Side-chain changes in a nanobody designed against a Thiohalophilus protein

The target was a polyketide cyclase/dehydrase/lipid transport protein from Thiohalophilus, with the sequence: MVACLCPAALHAGEILHSQVRRDGDHFLIHLQMQIDVPTNAVYRQLTDYDQLHRLSEVIVSSRVIDTQGERQRVEVISEGCVLVFCRRVTQVQIATSLGQGYIRLIDDPQQSDFHSGRTLWHIAPAGHGTRVTLSADLQPRFWVPPLIGTAIFKHKLLNESTTLINNLEQRAPDVP

The starting nanobody had the sequence (each chain numbered sequentially): EVQLVESGGGLVQAGGSLRLSCVASGIDLDDFVNAWYRQPPGNERDWVATIFSSFSFYADSVKGRFTVSRDNAKNTLYLQMNSLEPEDTATYYCWDVLNRIWGQGTLVTVSS

Folding the sequences together gives this model.
């Protein structure tokens, strides 16, 4: 069991870069993560849209509403709280797998709590695991406090990213 | 037909600068996300920089030295490369994510 105590061989995944910036009504998000899981298992879990709640503490439900070829219409309902103030957010997005590990999600403004939303995931092999990059431009329909809202959002993004990394790594043996 | 054409590569001494261009036809580059990648000789294609809306991101190896920008009127993506090092030697490619299109690449060689 002494050999099992060597910490250098077993590093958990980590957040490499995170940035949240407010530009008028838009929130620009860029996040890069290193995940100690094979790329195919990361990709399968992130595209299992009926089960995204298993990867998140804030997702209440997620499901595929409609499928047309490589396009899937996905409803995600999330709930986040700051102190005693909680907000439930509904997001309906058209998810398109673009190949080479890219996934594009476009918000449907008719069914989302966003005036507009464009999200890109890139999932690619890196080192012993997977590099995941998230870029998003979101325009909420709901009010977000100036200044403090951006800081709160970044803090929650970092917490959710840590949770995501841990869940992806923990659930990887169960992926078919 | 949708095409991306890179230009501006060449031979430059270490410490020098180059500006790469990627001209798009058949698509509008301001539609979402565009990126620069590079493939060093004998190696895989590595991410260099991304422009996303008005936001720019860089690989650690080029941060502070490279700047990505976009000119919507000219439908052109740029990569300004300063303080070039021999390790920057590679074929540079632009990438349009929405249409899943790579350009043909432009070779940059940085000599000691």
């Amino acid at each position: 069991m002494v050999a099992c105590l060597c910490p250098a061989a077993l590093h958990a995944g980590e957040i490499l870069h995170s940035q949240v910036r407010r530009d008028g009504d838009h929130f620009l998000i860029h996040l890069q993560m290193q995940i100690d899981v094979p790329t195919n298992a990361v990709y399968r879990q992130l595209t299992d849209y009926d089960q995204l709640h298993r990867l998140s503490e804030v997702i209440v439900s997620s499901r595929v509403i409609d499928t047309q070829g490589e396009r899937q219409r996905v409803e995600v309902i999330s709930e986040g709280c700051v102190l005693v103030f909680c907000r439930r957010v509904t997001q309906v997005q058209i998810a398109t797998s673009l190949g080479q590990g890219y996934i594009r999600l476009i918000d449907d403004p008719q069914q989302s709590d966003f005036h507009s939303g464009r999200t890109l995931w890139h999932i690619a092999p890196a080192g012993h695991g997977t590099r995941v990059t998230l870029s998003a431009d979101l325009q909420p329909r709901f009010w977000v406090p100036p200044l403090i809202g951006t800081a709160i959002f970044k803090h929650k993004l970092l917490n959710e990213s840590t949770t995501l990394i841990n869940n992806l790594e923990q659930r990887a043996p169960d992926v078919p | 037909e949708v095409q991306l054409v890179e230009s501006g590569g060449g031979l430059v001494q270490a410490g020098g600068s180059l500006r790469l261009s990627c001209v798009a036809s058949g698509i509008d580059l301001d539609d979402f996300v565009n990126a620069w990648y590079r493939q060093p000789p004998g190696n895989e294609r590595d991410w260099v920089a991304t422009i996303f809306s008005s936001f720019s991101f860089y690989a650690d190896s080029v941060k502070g030295r490279f700047t990505v920008s976009r000119d919507n009127a000219k439908n052109t993506l740029y990569l300004q490369m300063n303080s070039l090092e021999p390790e920057d030697t590679a074929t540079y490619y632009c990438w349009d994510v929405l249409n899943r299109i790579w350009g043909q690449g432009t070779l940059v060689t940085v000599s000691s």

All structures and effects came from comparing computed predictions, and none was measured.

The first mutant, S54->V, F55->H and V97->Y, was predicted to bind far less tightly than the starting design. Originally, binder F55 in CDR2 rested on target L28, binder V97 in CDR3 lay against target Y102 and L120, and S54 had no stable contact. The mutant could not be placed reliably, so no single change could be blamed.

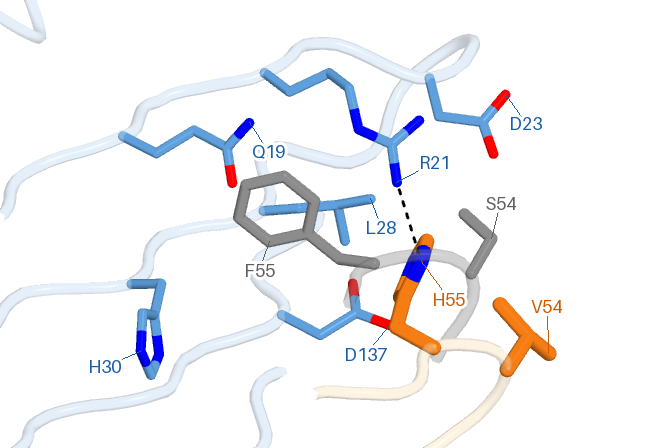
F55->H and S54->V near target R21, L28 and H30, with old side chains gray, new ones orange and target residues blue. These views use one predicted model apiece and draw its polar contacts as dashes; a bond that most other predictions lack is treated as absent in the text.

For S54->T with F55->E, predicted affinity declined from that of the starting design. Binder E55 traded packing against target L28 for a salt bridge to target R21, while T54 only grazed target D23 and L28. Binder R100 also lost its hydrogen bond to the backbone of target L98. The new charge pair apparently did not repay these losses.

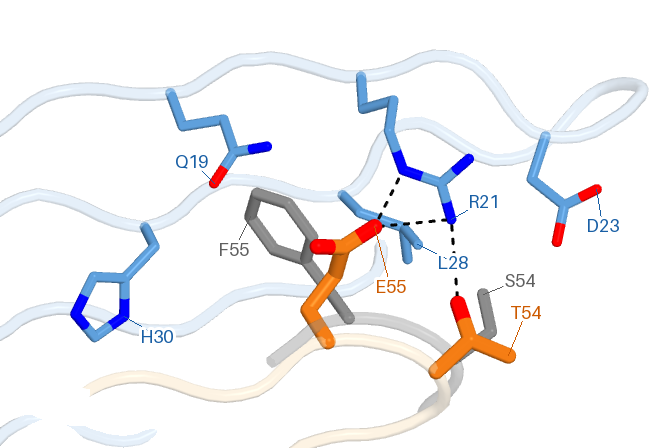
F55->E and S54->T beside target R21, D23 and L28.

Introduced together, F32->Y, S53->W and V97->K severely compromised the modelled affinity. Binder F32 in CDR1 had covered target R118, T119 and L120, and S53 had just reached target D137. No dependable complex emerged. Burying a charge at position 97 was one plausible cause, although the bulky tryptophan could also have interfered.

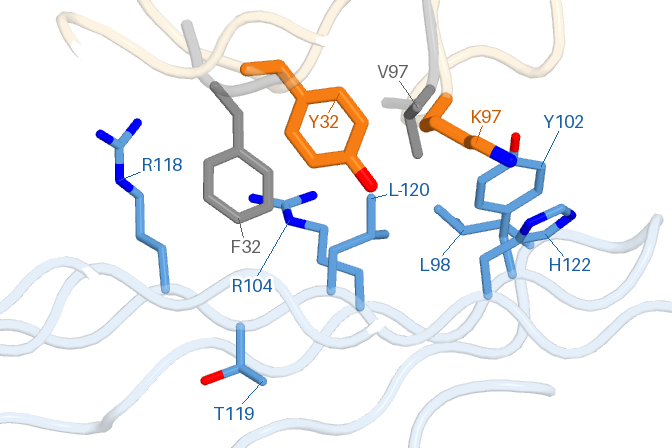
F32->Y and V97->K, overlaid on the earlier pose, with target Y102, R118 and L120.

With F32->Y and F52->L, predicted binding held about steady, and the starting design was retained. Binder Y32 kept none of the phenylalanine's stable contacts, and position 52 moved from target S135, A136 and D137 to L120 and S135. As the nanobody shifted, its W47 met target H122 and its T50 hydrogen-bonded to target Y102, perhaps offsetting packing lost by binder W95 and V97.

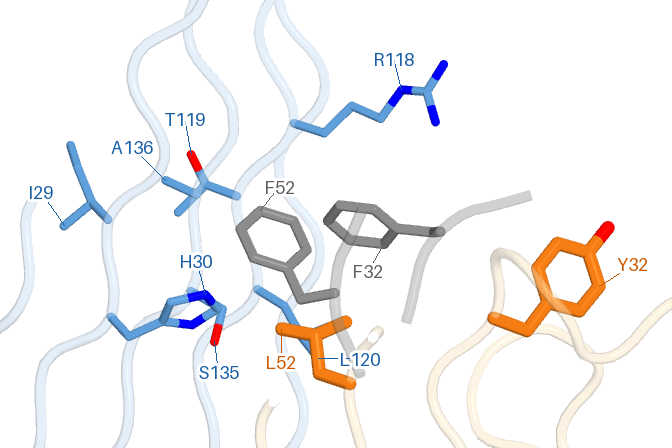
F52->L and F32->Y with target R118, L120 and S135.

Modelling F55->M, F57->R and R100->F suggested poorer binding. Binder M55 spread across target Q19, L28, I29 and H30, and R57 hydrogen-bonded to target H17 and H30, where F57 had simply leaned on H30. Binder F100 lay against target L98, Q100 and Y102 but lacked the arginine's hydrogen bond. The pose shifted and binder F32 left target T119, yet with so much gained, the contacts did not clearly explain the decline.

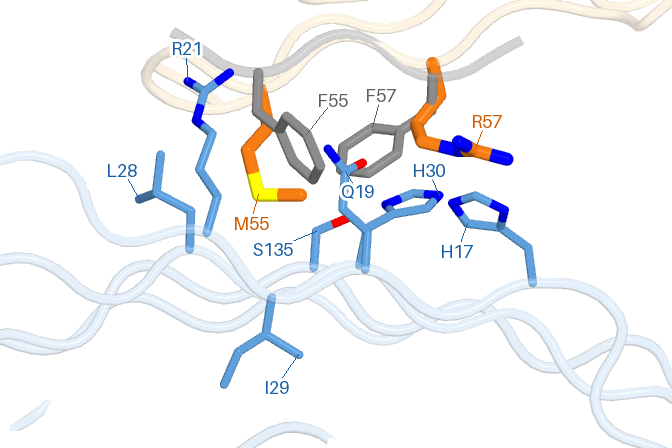
F55->M and F57->R with target H17, Q19, L28 and H30.

The single mutant F52->L was expected to bind less tightly than the starting design. Leucine kept target S135 but lost A136 and D137, and the hydrogen bond from binder R100 disappeared. The aromatic ring probably covered this strand better. By comparison, F32->Y seemed to have compensated for the same change earlier, possibly through the altered pose.

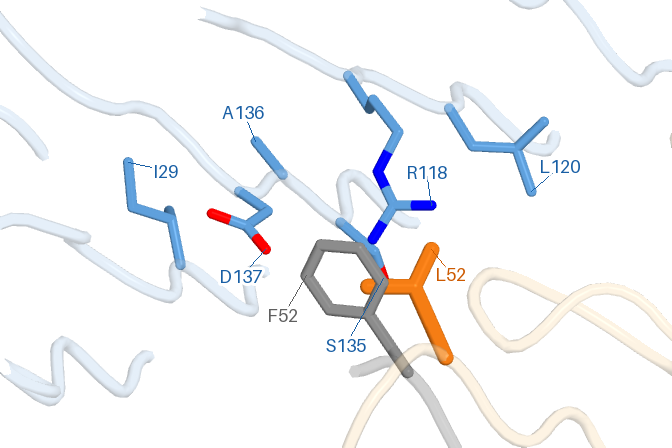
F52->L beside target S135, A136 and D137.

For V97->E alone, computed affinity fell sharply, and no reliable binding arrangement was found. Valine had sat against target Y102 and L120, where a carboxylate would presumably have shed water without finding adequate polar partners. This one change was enough to unsettle the modelled interface.

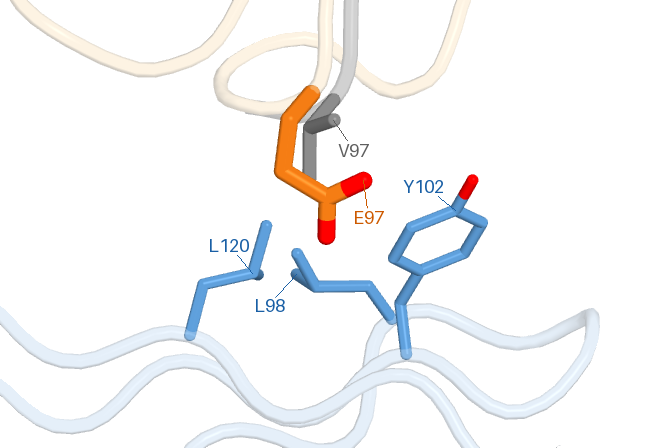
V97->E, overlaid on the earlier pose, with target L98, Y102 and L120.

Introducing D31->R, F32->I and F52->I weakened the predicted affinity. Binder position 31 lost its faint contact with target R118, I32 only brushed that arginine, and I52 retained just target S135. The nanobody moved, gaining contacts with target Y102, H122 and T133 but separating its F55 from target L28 and its V97 from target L120. The branched side chains probably replaced the broad rings poorly.

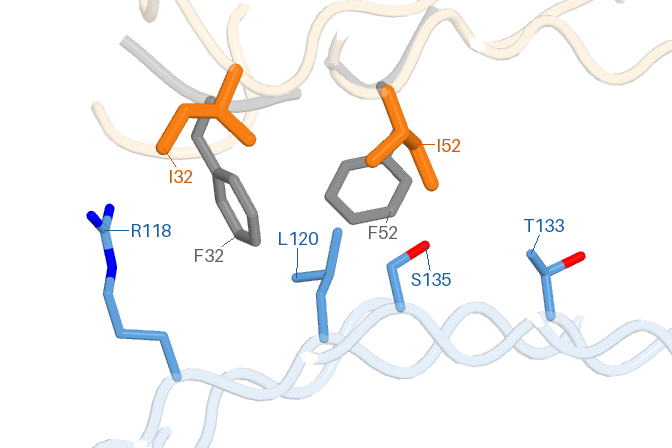
F52->I and F32->I near target R118, L120 and S135, with the old binder overlaid on the new pose.

The computed verdict on V33->T, V97->E and L98->I was much weaker binding. Binder V33 had contacted target L120, and binder L98 had rested on target R104, but the mutant yielded no trustworthy complex. Because V97->E had done the same alone, little could be learned about the other two changes.

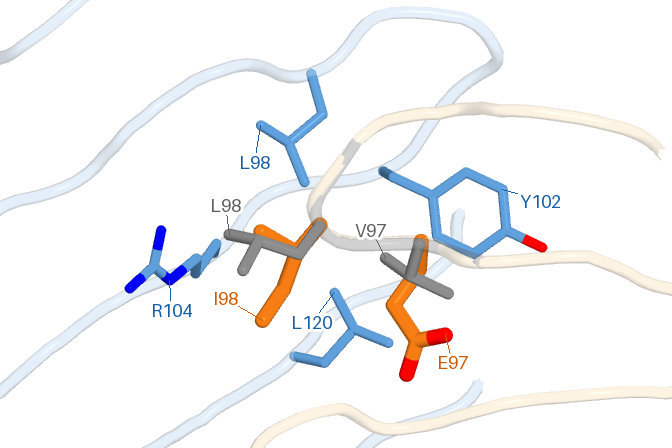
V97->E and L98->I, overlaid on the earlier pose, with target Y102, R104 and L120.

Evaluating S53->R suggested essentially unchanged binding, and the change was not kept. Where serine had scarcely reached target D137, arginine formed a salt bridge with it and also lay against target L28. It came close to target R118 as well, and repulsion between these positive charges may have cancelled the gain.

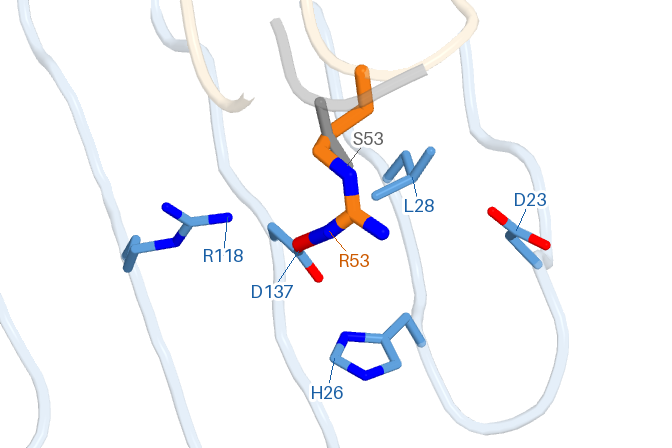
S53->R among target L28, R118 and D137.

The F57->Y mutant was predicted to bind far more tightly and became the best design so far. Tyrosine preserved the contact with target H30, extended it to H122 and T133, and hydrogen-bonded to H122. In the shifted pose, binder F32 reached target R104, W47 met target H122, and T50 hydrogen-bonded to target Y102, while binder F52, V97 and R100 each gave up an interaction. The added hydroxyl probably supplied a polar anchor without sacrificing the ring's packing.

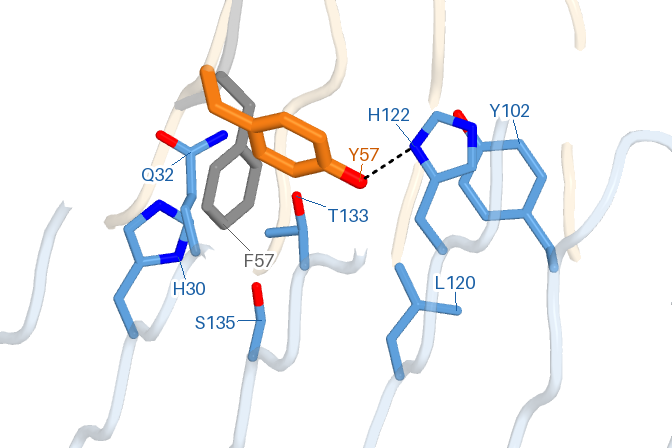
F57->Y near target H30, H122 and T133, with the old binder overlaid on the new pose.

On this background, F32->I, V33->I and F55->E brought a steep decline in predicted affinity. Binder F32 had spanned target R104, R118, T119 and L120, whereas I32 only skimmed R118. Binder F55 had covered target R21, L28, I29 and H30, of which E55 kept only H30. Position 33 still met target L120, so the missing rings were the likelier cause.

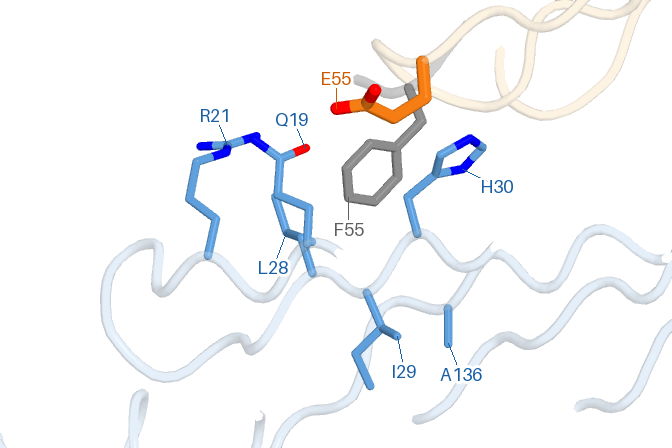
F55->E with target R21, L28, I29 and H30.

Introduced alone into the best design so far, F55->S lowered the modelled affinity. Serine made no lasting contact with the patch around target L28, and binder F32 lost its hold on target L120. This isolated the value of F55, whose large nonpolar face a small polar residue apparently could not replace.

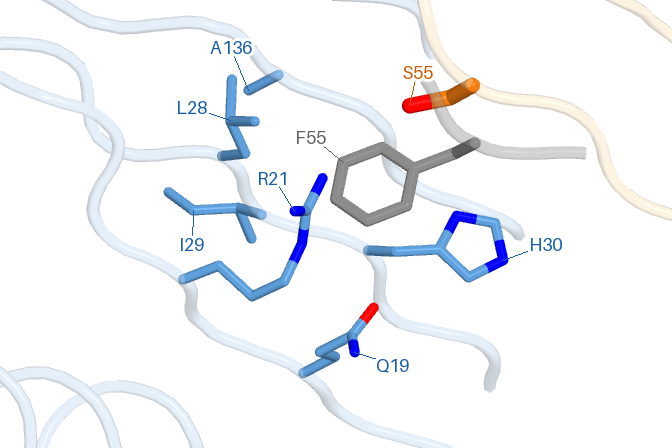
F55->S with target R21, L28, I29 and H30.

With T50->I and L98->Y, predicted binding worsened. Binder I50 lay against target Y102 and H122 but could not retain threonine's hydrogen bond to Y102. Binder Y98 kept leucine's contact with target R104, adding a backbone hydrogen bond to it and packing against target I106. Despite other gains, binder F32, F52 and F55 each lost a contact, and binder R100 approached the like-charged target R104, which together may have tipped the balance.

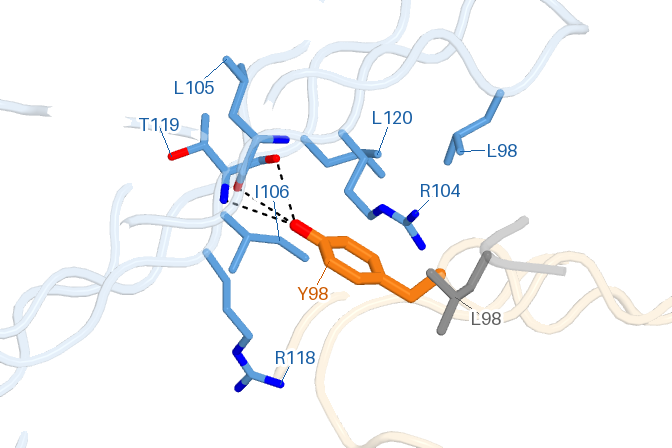
Binder L98->Y beside target R104 and I106.

Modelling S54->I with V97->I suggested better binding, and both were carried forward alongside Y57. Binder I54 exchanged serine's hydrogen bond to target R21 for packing against R21 and L28. Binder I97 touched target L98 and Y102, as valine had, preserving the aliphatic character of that site. Binder W47 gained a hydrogen bond to target Y102, while F32 left target L120. Added nonpolar surface plausibly helped, though neither change was tested alone.

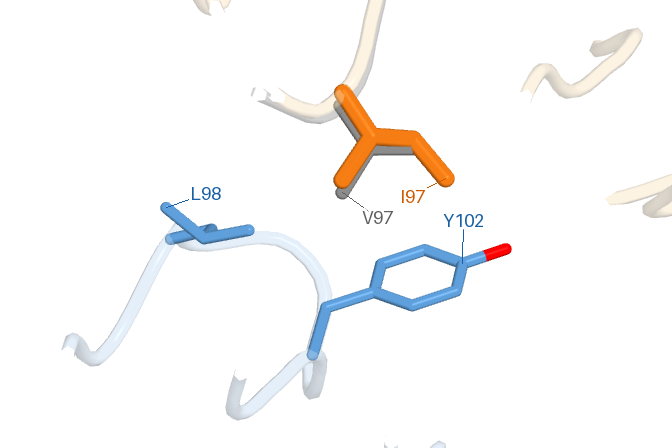
V97->I against target L98 and Y102.

The S56->T mutant was expected to bind about as well as the best design so far and was not adopted. Serine had no persistent contact and threonine only grazed target H30, consistent with a position at the margin of the interface.

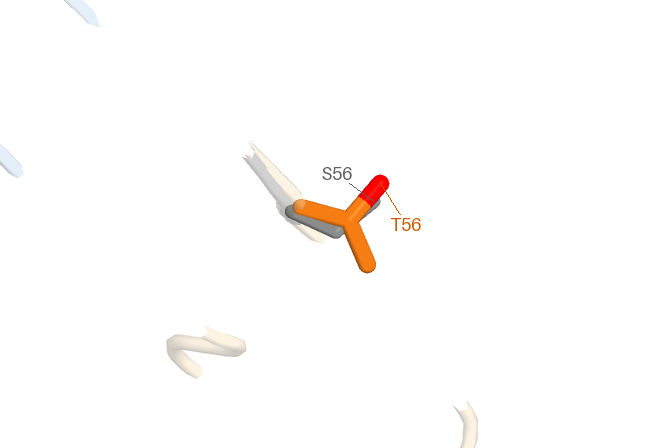
S56->T, with no target residue near enough to be drawn.

For L29->I, T50->V and L98->D, computed affinity improved on the best design so far, and all three were kept. Binder D98 replaced leucine's packing against target R104 with a salt bridge and a backbone hydrogen bond. Binder V50 rested against target Y102, whose hydrogen bonds to binder T50 and W47 gave way to one with Y37. Binder position 29 had no stable contact before or after. Charge pairing was an attractive explanation, but the contributions were not separated.

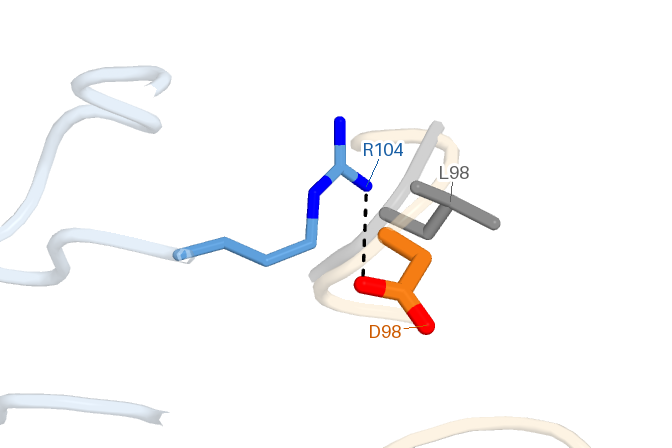
Binder L98->D beside target R104.

Introduced together, F55->Y and Y57->F greatly reduced the predicted affinity, leaving no credible placement of the nanobody. The reversion removed the hydroxyl from the residue that had hydrogen-bonded to target H122, while Y55 added one to a ring that had lain across target Q19, L28, I29 and H30. The earlier effect of F57->Y implicated the reversion, although a cost from Y55 could not be excluded.

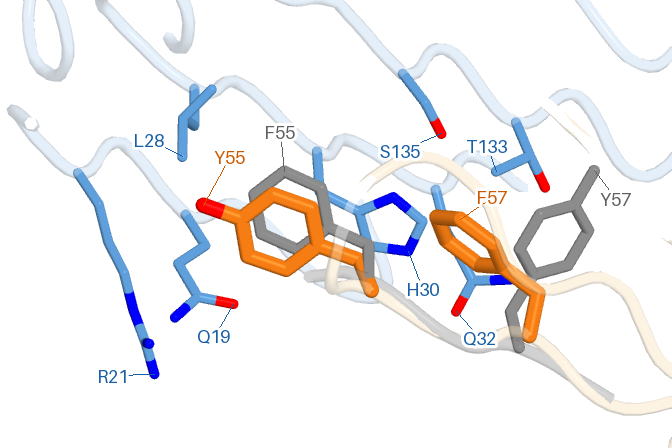
Y57->F and F55->Y, overlaid on the earlier pose, with target L28, H30 and T133.

The best design overall carried L29->I, T50->V, S54->I, F57->Y, V97->I and L98->D, and was predicted to bind far better than the start, with a confidently modelled interface. Its sequence was: EVQLVESGGGLVQAGGSLRLSCVASGIDIDDFVNAWYRQPPGNERDWVAVIFSIFSYYADSVKGRFTVSRDNAKNTLYLQMNSLEPEDTATYYCWDIDNRIWGQGTLVTVSS

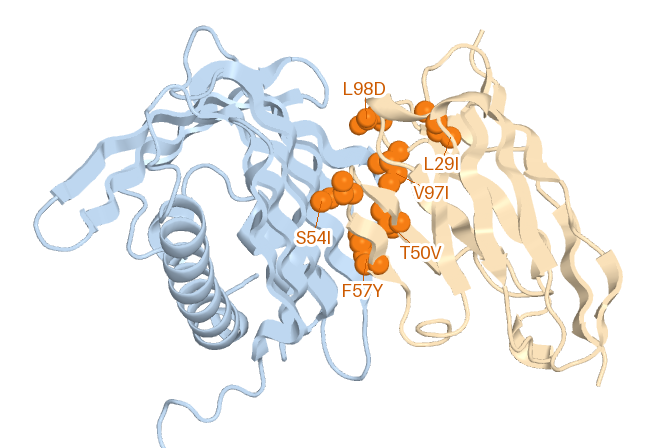
The final complex, with the target pale blue, the binder pale orange and side chains differing from the start as orange spheres.

Taken together, the predictions favored a binder that covered the target's strands with aromatic and aliphatic side chains, supported by a few well-placed polar groups. The clearest preferences lay in CDR2: tyrosine at 57 to hydrogen-bond with target H122, phenylalanine at 55 over target L28 to H30, and phenylalanine at 52 over target S135 and A136. Target Y102 was surrounded by binder Y37, V50, W95 and I97, with valine or isoleucine suiting position 97, while binder V33 and W47 covered target L120 and H122, respectively. Isoleucine at 54 and aspartate at 98, the latter facing target R104, were favored only as parts of combined changes. Further salt bridges joined binder D60 to target R131 and binder R100 to target E70.

The predictions argued against a charge at binder position 97, small or charged replacements at 55, and, in most settings, aliphatic substitutes for the rings at 32 and 52. New salt bridges brought no predicted benefit when they displaced aromatic packing or placed like charges side by side.